# Mutating a minibinder against a Halosegnis pyridoxamine 5'-phosphate oxidase family protein

The target is a pyridoxamine 5'-phosphate oxidase family protein from Halosegnis.

Target sequence: MEIVEDTLGVPIATFLARPLFAHIATASPDGPRDSPVWFLYDEETETVWIDADRASNSFTDRIEEDERVAVSVVDSEPARGLIQHVGVRGTATLEPFDAERAGRLYAKYLGAGRETWDDRFHTYVEQPPDSATLVRVEPETVVARDQSYRPAPTY

Starting binder sequence: HNVTPEERREYQAFVERQLRLLGEGTDEARAAVEEALAEAGDKYSAEELENIGLAVNEYIKEHKLDDDEFADALELVARVRNLAFRKS

Backbone model:
């Protein structure tokens, strides 16, 4: 992948580890669509993995017709003047569901203590439906920016 | 986790308030949630913020949430855990 701009001030992988929604843009004959998604960034393979289900997530059909996608991740807190974002352009593929990867993805958002998760996440990891899938995004270009008007908190 | 009964009640009250406001869906209610999250980020340690996230998970398990309420609750757990991430 090519990093076109990086003014973020923290490693991109560190930013992408935050439990933030991503927005995936997909193409269709009727124009572009934008979908909020959960994701997991794998730094070793430089790959974005997106939680998906072919029965309920129409962007999976669109990806099968046109693999070109954009993914954006925003961390914003107006009360602190925080504005940070990463934008990715690349290609997407539907992959077989992988319980270990899905479990790490859910743990990113819900926390590592699986006993606290709602039962439907347990069901997905342990007994995924046939429609369960993970979208693999291969980044071609990445833009990472900090546009905060105050220093971001460091902890 | 080692959360006292008093801390549990405090976290549950925080969670219930934010989910009520998110469910109202007005600009004023959302602004109040943003202010509460900013205040929580200043007030609580990373460990306490993680425990508030667990309290959201508990709320989800204890209540029959419709799709919109469930989405609001998932947003809240992610928001609180992000505050913890920023501190660690």

All structures and binding outcomes here are computed predictions, with no experimental measurement behind them.

## 1. Val77 to Ile

Mutating binder Val77 to Ile makes predicted binding much weaker. Valine only grazes target Tyr109 and Leu110, while isoleucine, one carbon larger, rests against Leu110. Binder Arg86 also gains contact with target Leu82. These contacts do not explain the loss, and the starting design remains the running best.

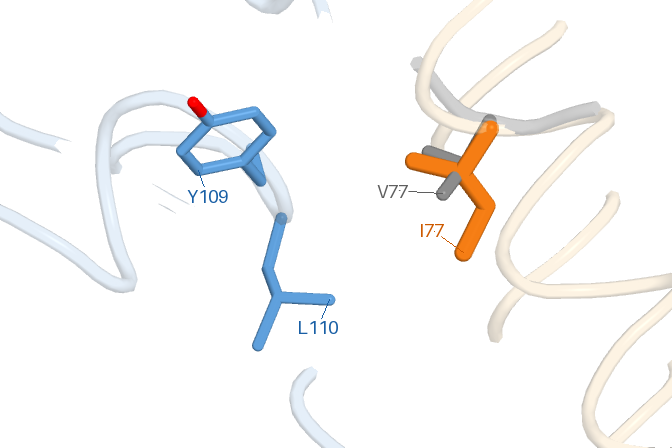
Binder Val77 to Ile beside target Tyr109 and Leu110, with the old side chain gray, the new one orange and target residues blue. Throughout, dashed lines are the polar contacts of just the one model drawn; the description keeps to bonds found in a majority of the models.

## 2. Arg81 to Trp

With binder Arg81 changed to Trp, predicted binding is far weaker. Arginine hydrogen-bonds to the backbone of target Lys108 and lies against Gly111. The variant cannot be placed reliably on the target, perhaps because a rigid ring cannot reach the backbone as flexible arginine does.

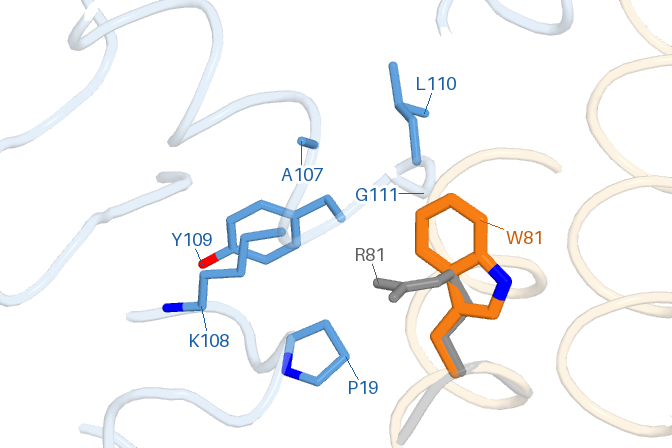
Arg81 to Trp, overlaid on the earlier pose, near target Pro19 and Ala107 through Gly111.

## 3. Ala13 to Glu

Binder Ala13 to Glu leaves predicted binding about the same. Neither side chain makes a consistent target contact from this spot on helix 1, which probably explains why the added charge matters little. The mutation is not kept.

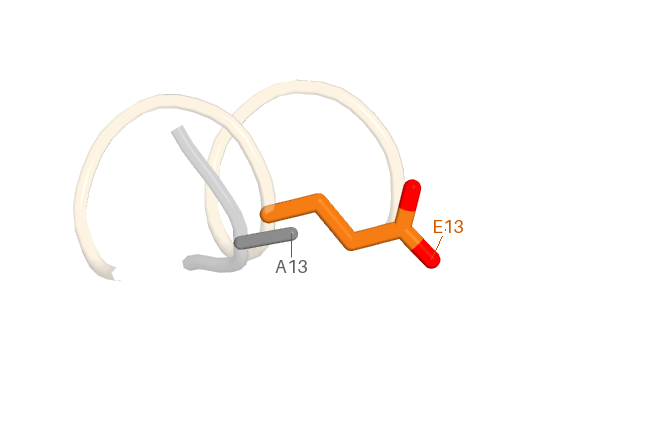
Ala13 to Glu, with no target residue close enough to draw.

## 4. Phe70 to Leu

Changing binder Phe70 to Leu weakens predicted binding sharply. From helix 4, phenylalanine lies against target Asp118, Arg120 and Phe121, whereas leucine retains only Asp118. Binder Leu54, Lys61 and Leu74 lose contacts too, suggesting that the broad ring helps seat the surrounding interface.

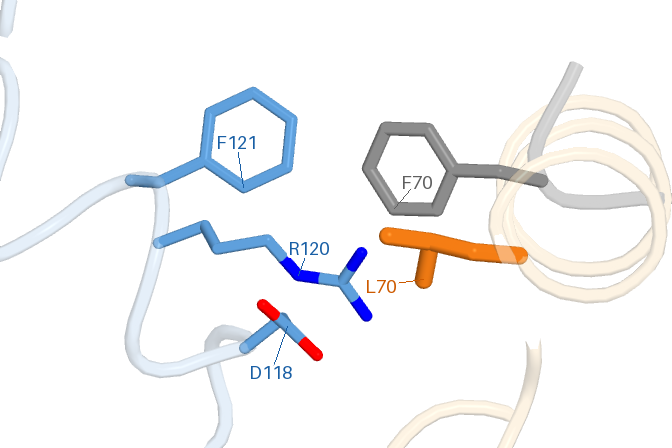
Phe70 to Leu beside target Asp118, Arg120 and Phe121.

## 5. Asn82 to Arg

Binder Asn82 to Arg gives much weaker predicted binding. Asparagine, on helix 4, touches target Pro19 and hydrogen-bonds to Asp75. Arginine could in principle pair with that aspartate, but the variant has no dependable placement, so the longer side chain may not fit.

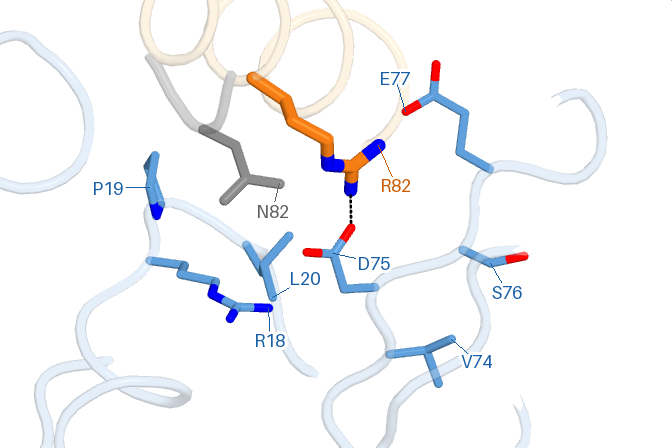
Asn82 to Arg among target Arg18, Pro19, Leu20 and Asp75.

## 6. Arg86 to His

When binder Arg86 becomes His, predicted binding is far weaker. Although close to the positive target Arg18, the arginine forms salt bridges with target Asp75 and Glu77. The variant's position is uncertain, but short, mostly neutral histidine is unlikely to replace those bridges.

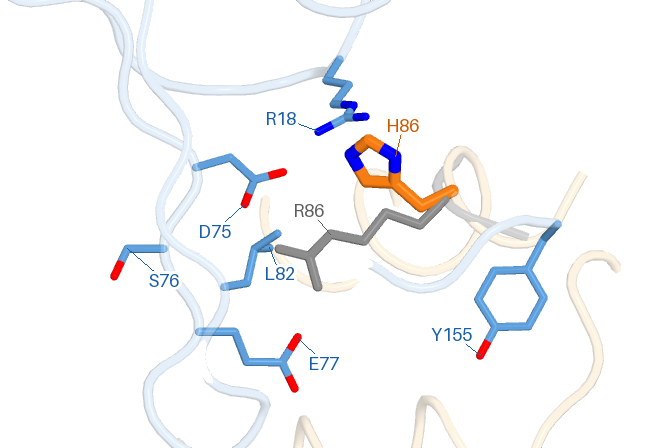
Arg86 to His, overlaid on the earlier pose, near target Arg18, Asp75 and Glu77.

## 7. Lys61 to Asp

Mutating binder Lys61 to Asp greatly weakens predicted binding. Lysine extends from helix 3 to lie along target Thr116 and Trp117, while the variant yields no trustworthy arrangement. Aspartate probably lacks the reach, and nearby target acids may repel it.

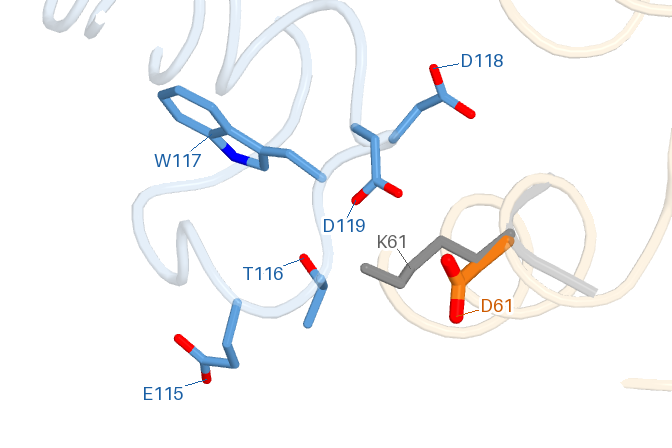
Lys61 to Asp, overlaid on the earlier pose, beside target Glu115 through Asp119.

## 8. Leu74 to Phe

Binder Leu74 to Phe leaves predicted binding much weaker. Leucine, on helix 4, nestles against target Trp38 and Phe121. Phenylalanine is also hydrophobic, yet this variant cannot be positioned with confidence. A plausible reason is that its ring crowds a space suited to leucine.

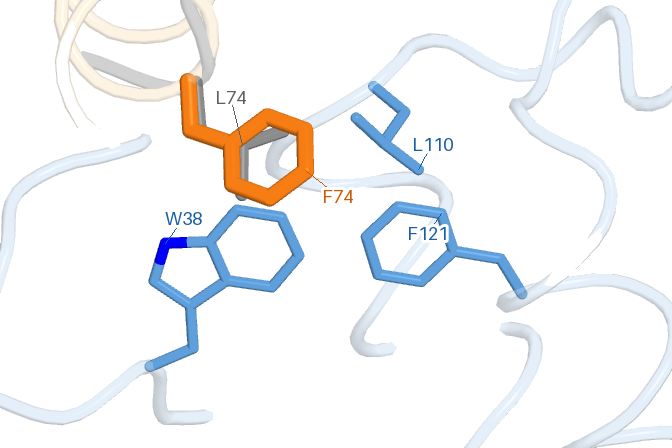
Leu74 to Phe, overlaid on the earlier pose, near target Trp38, Leu110 and Phe121.

## 9. Ile60 to Met

Changing binder Ile60 to Met makes predicted binding stronger. Isoleucine, on helix 3, presses against target Asp118, which the unbranched methionine only brushes. Binder Arg86 gains contact with target Leu82, but it also does so in variants 1 and 4, so the contacts offer no clear explanation. This variant becomes the running best.

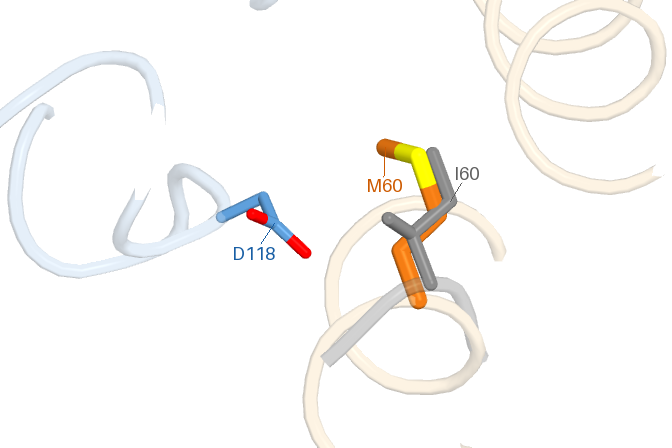
Ile60 to Met beside target Asp118.

## 10. Lys61 to His

With binder Lys61 mutated to His, predicted binding is far weaker than for the new running best. Both residues hydrogen-bond to the backbone of target Glu115 and touch Thr116. Histidine trades packing against target Trp117 for a bond to its backbone, and binder Asp67 gains a salt bridge with target Arg120. Lysine's packing or charge seems to be worth more than these new polar contacts.

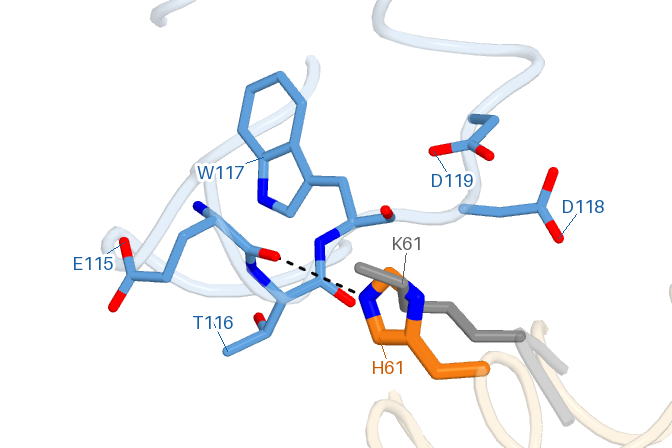
Lys61 to His beside target Glu115 through Asp119.

## 11. Phe85 to Trp

Binder Phe85 to Trp strengthens predicted binding. Both rings lie against target Arg18 and Pro19, but tryptophan reaches Thr14 in place of Ala17. Along helix 4, binder Ala78 now meets target Phe21, binder Arg81 hydrogen-bonds to the backbone of target Tyr109, and binder Asn82 bonds to target Arg18. The larger ring may settle the whole helix more favorably. Trp85 joins Met60 in the running best.

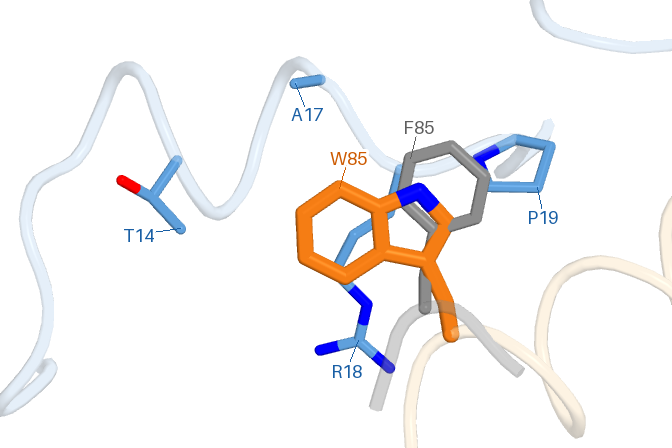
Phe85 to Trp beside target Thr14, Ala17, Arg18 and Pro19.

## 12. Arg81 to Leu

Mutating binder Arg81 to Leu makes predicted binding much weaker. In the running best, arginine bonds to the backbone of target Tyr109 and leans on Leu110. Leucine's side chain cannot hydrogen-bond, and the variant finds no reliable placement, suggesting that hydrophobic contact alone is insufficient.

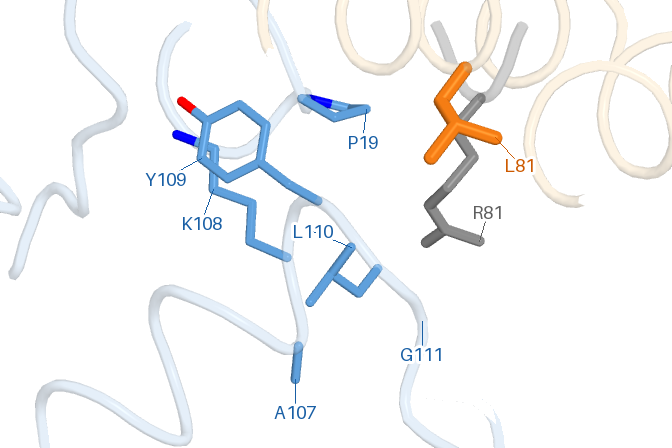
Arg81 to Leu near target Pro19 and Ala107 through Gly111.

## 13. Met60 to Gln

When binder Met60 becomes Gln, predicted binding weakens greatly. Methionine skims target Leu110 and Asp118, and glutamine only Asp118. Binder Lys61 trades packing against target Trp117 for polar contacts, binder Ala78 leaves target Phe21, and binder Arg81 shifts its backbone bond from target Tyr109 to Lys108. A polar group here may unsettle the interface despite making little contact itself.

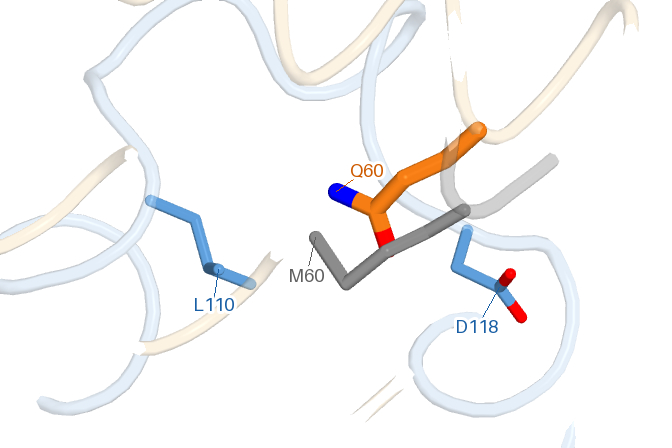
Met60 to Gln beside target Leu110 and Asp118.

## 14. Ala38 to Arg

Changing binder Ala38 to Arg has essentially no effect on predicted binding. Alanine, on helix 2, lightly touches target Glu77 and Arg80, while arginine rests on Ala79 without forming a salt bridge. That contact appears to add little, and the running best keeps alanine.

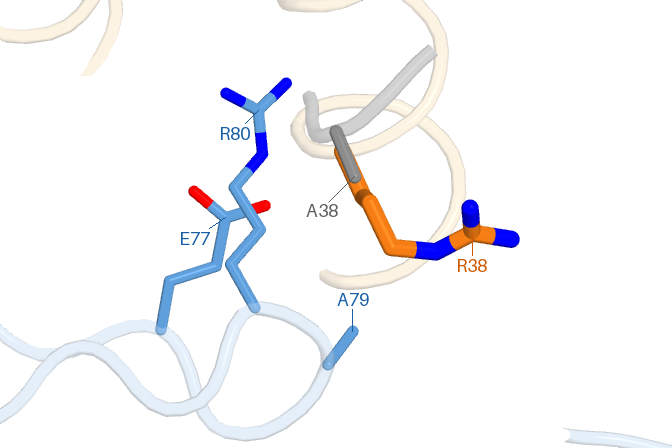
Ala38 to Arg beside target Glu77, Ala79 and Arg80.

## 15. Asn57 to Thr

Binder Asn57 to Thr produces far weaker predicted binding. Both residues touch and hydrogen-bond to target Thr116 from helix 3, but only asparagine also bonds to the backbone of Leu110. Binder Ala78 loses target Phe21, and binder Arg81 moves from target Tyr109 and Leu110 to Lys108 and Gly111. The longer amide probably bridges a gap that threonine cannot.

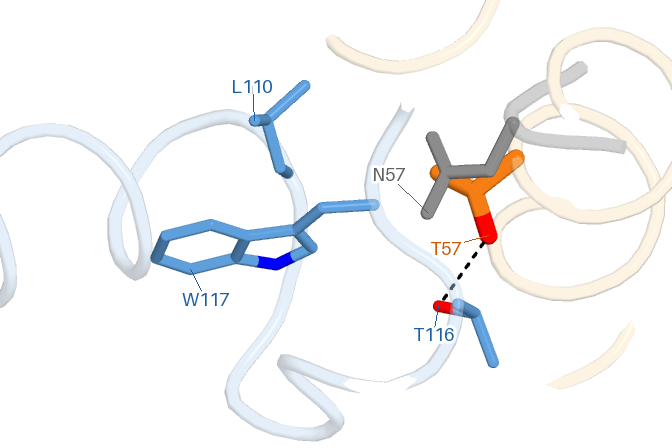
Asn57 to Thr beside target Leu110, Thr116 and Trp117.

## 16. Arg86 to Lys

With binder Arg86 changed to Lys, predicted binding is weaker. Lysine keeps the salt bridges to target Asp75 and Glu77, which may be why the loss is milder than with histidine. It also comes to rest against the like-charged target Arg18. Arginine's broader, more dispersed charge may suit this mixed patch better.

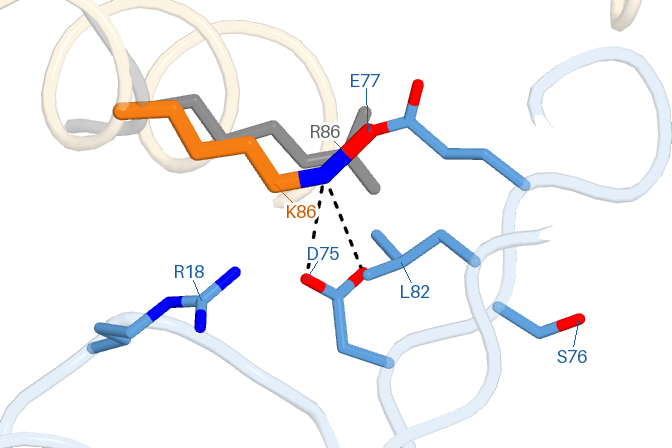
Arg86 to Lys near target Arg18, Asp75 and Glu77.

## 17. Arg81 to Thr

Mutating binder Arg81 to Thr sharply weakens predicted binding. The modelled complex is too uncertain to give new contacts. Threonine can donate a hydrogen bond, but is probably too short to reach the backbone of target Tyr109 or cover Leu110 as arginine does.

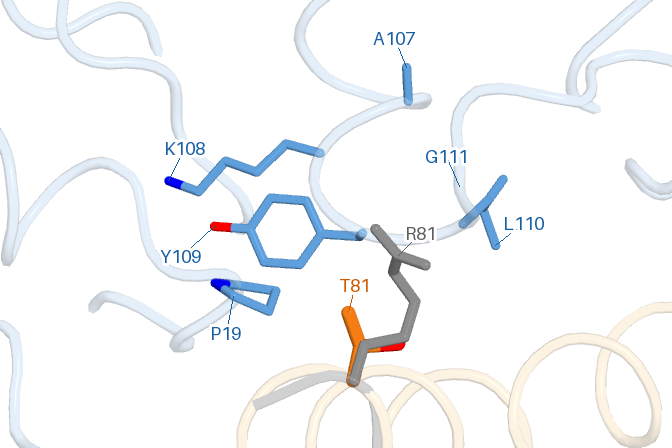
Arg81 to Thr, overlaid on the earlier pose, near target Pro19 and Ala107 through Gly111.

## 18. Arg81 to Glu

Binder Arg81 to Glu makes predicted binding far weaker, with no well-defined placement on the target. Charged glutamate cannot donate a hydrogen bond, so it likely makes a poor partner for the backbone oxygens around target Tyr109, where arginine sits.

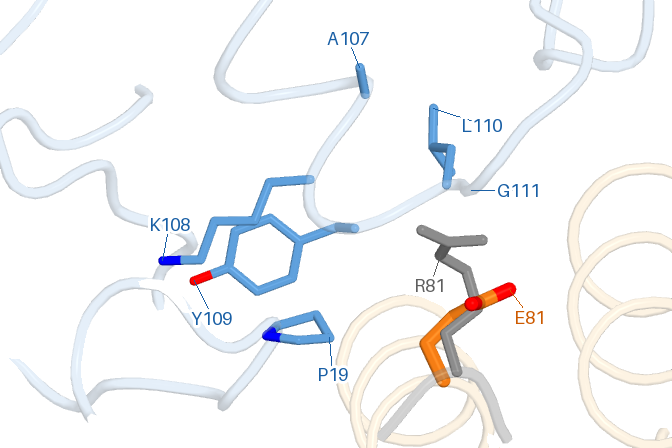
Arg81 to Glu near target Pro19 and Ala107 through Gly111.

## What this target wants from a binder

The overall best design is variant 11, which carries Ile60 to Met and Phe85 to Trp. Its predicted binding is much stronger than the starting design's, and its interface is modelled with confidence.

Final binder sequence: HNVTPEERREYQAFVERQLRLLGEGTDEARAAVEEALAEAGDKYSAEELENIGLAVNEYMKEHKLDDDEFADALELVARVRNLAWRKS

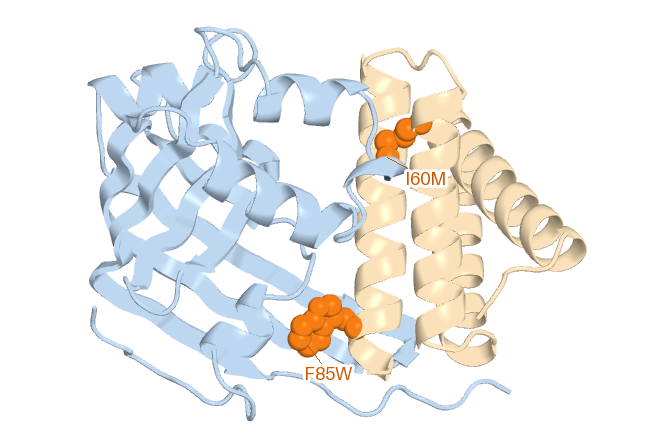
The final complex, with the target pale blue, the binder pale orange, and binder Met60 and Trp85 as orange spheres.

The predictions favor an interface carried by binder helices 3 and 4. On helix 3, they favor the amide of Asn57 between target Leu110 and Thr116, and long, positive Lys61 along target Thr116 and Trp117. Flexible, nonpolar methionine is preferred at binder position 60, though it makes little direct contact.

On helix 4, hydrophobic size matters at each site. The predictions favor aromatic Phe70 against target Asp118, Arg120 and Phe121, the smaller Leu74 against target Trp38 and Phe121, and the large Trp85 over target Thr14, Arg18 and Pro19. Among polar residues, they favor Arg81 reaching the target backbone at Tyr109, compact Asn82 bonding to target Arg18 and Asp75, and Arg86 pairing with target Asp75 and Glu77. Binder Asp42, Leu54 and Ala78 also contact the target, but no variant tests them.

The predictions argue against replacing binder Arg81, shortening the side chains at 57, 61, 70 or 86, enlarging those at 74, 77 or 82, or making position 60 polar, although several of these cautions rest on a single substitution. The mutations tried at binder positions 13 and 38 make little predicted difference.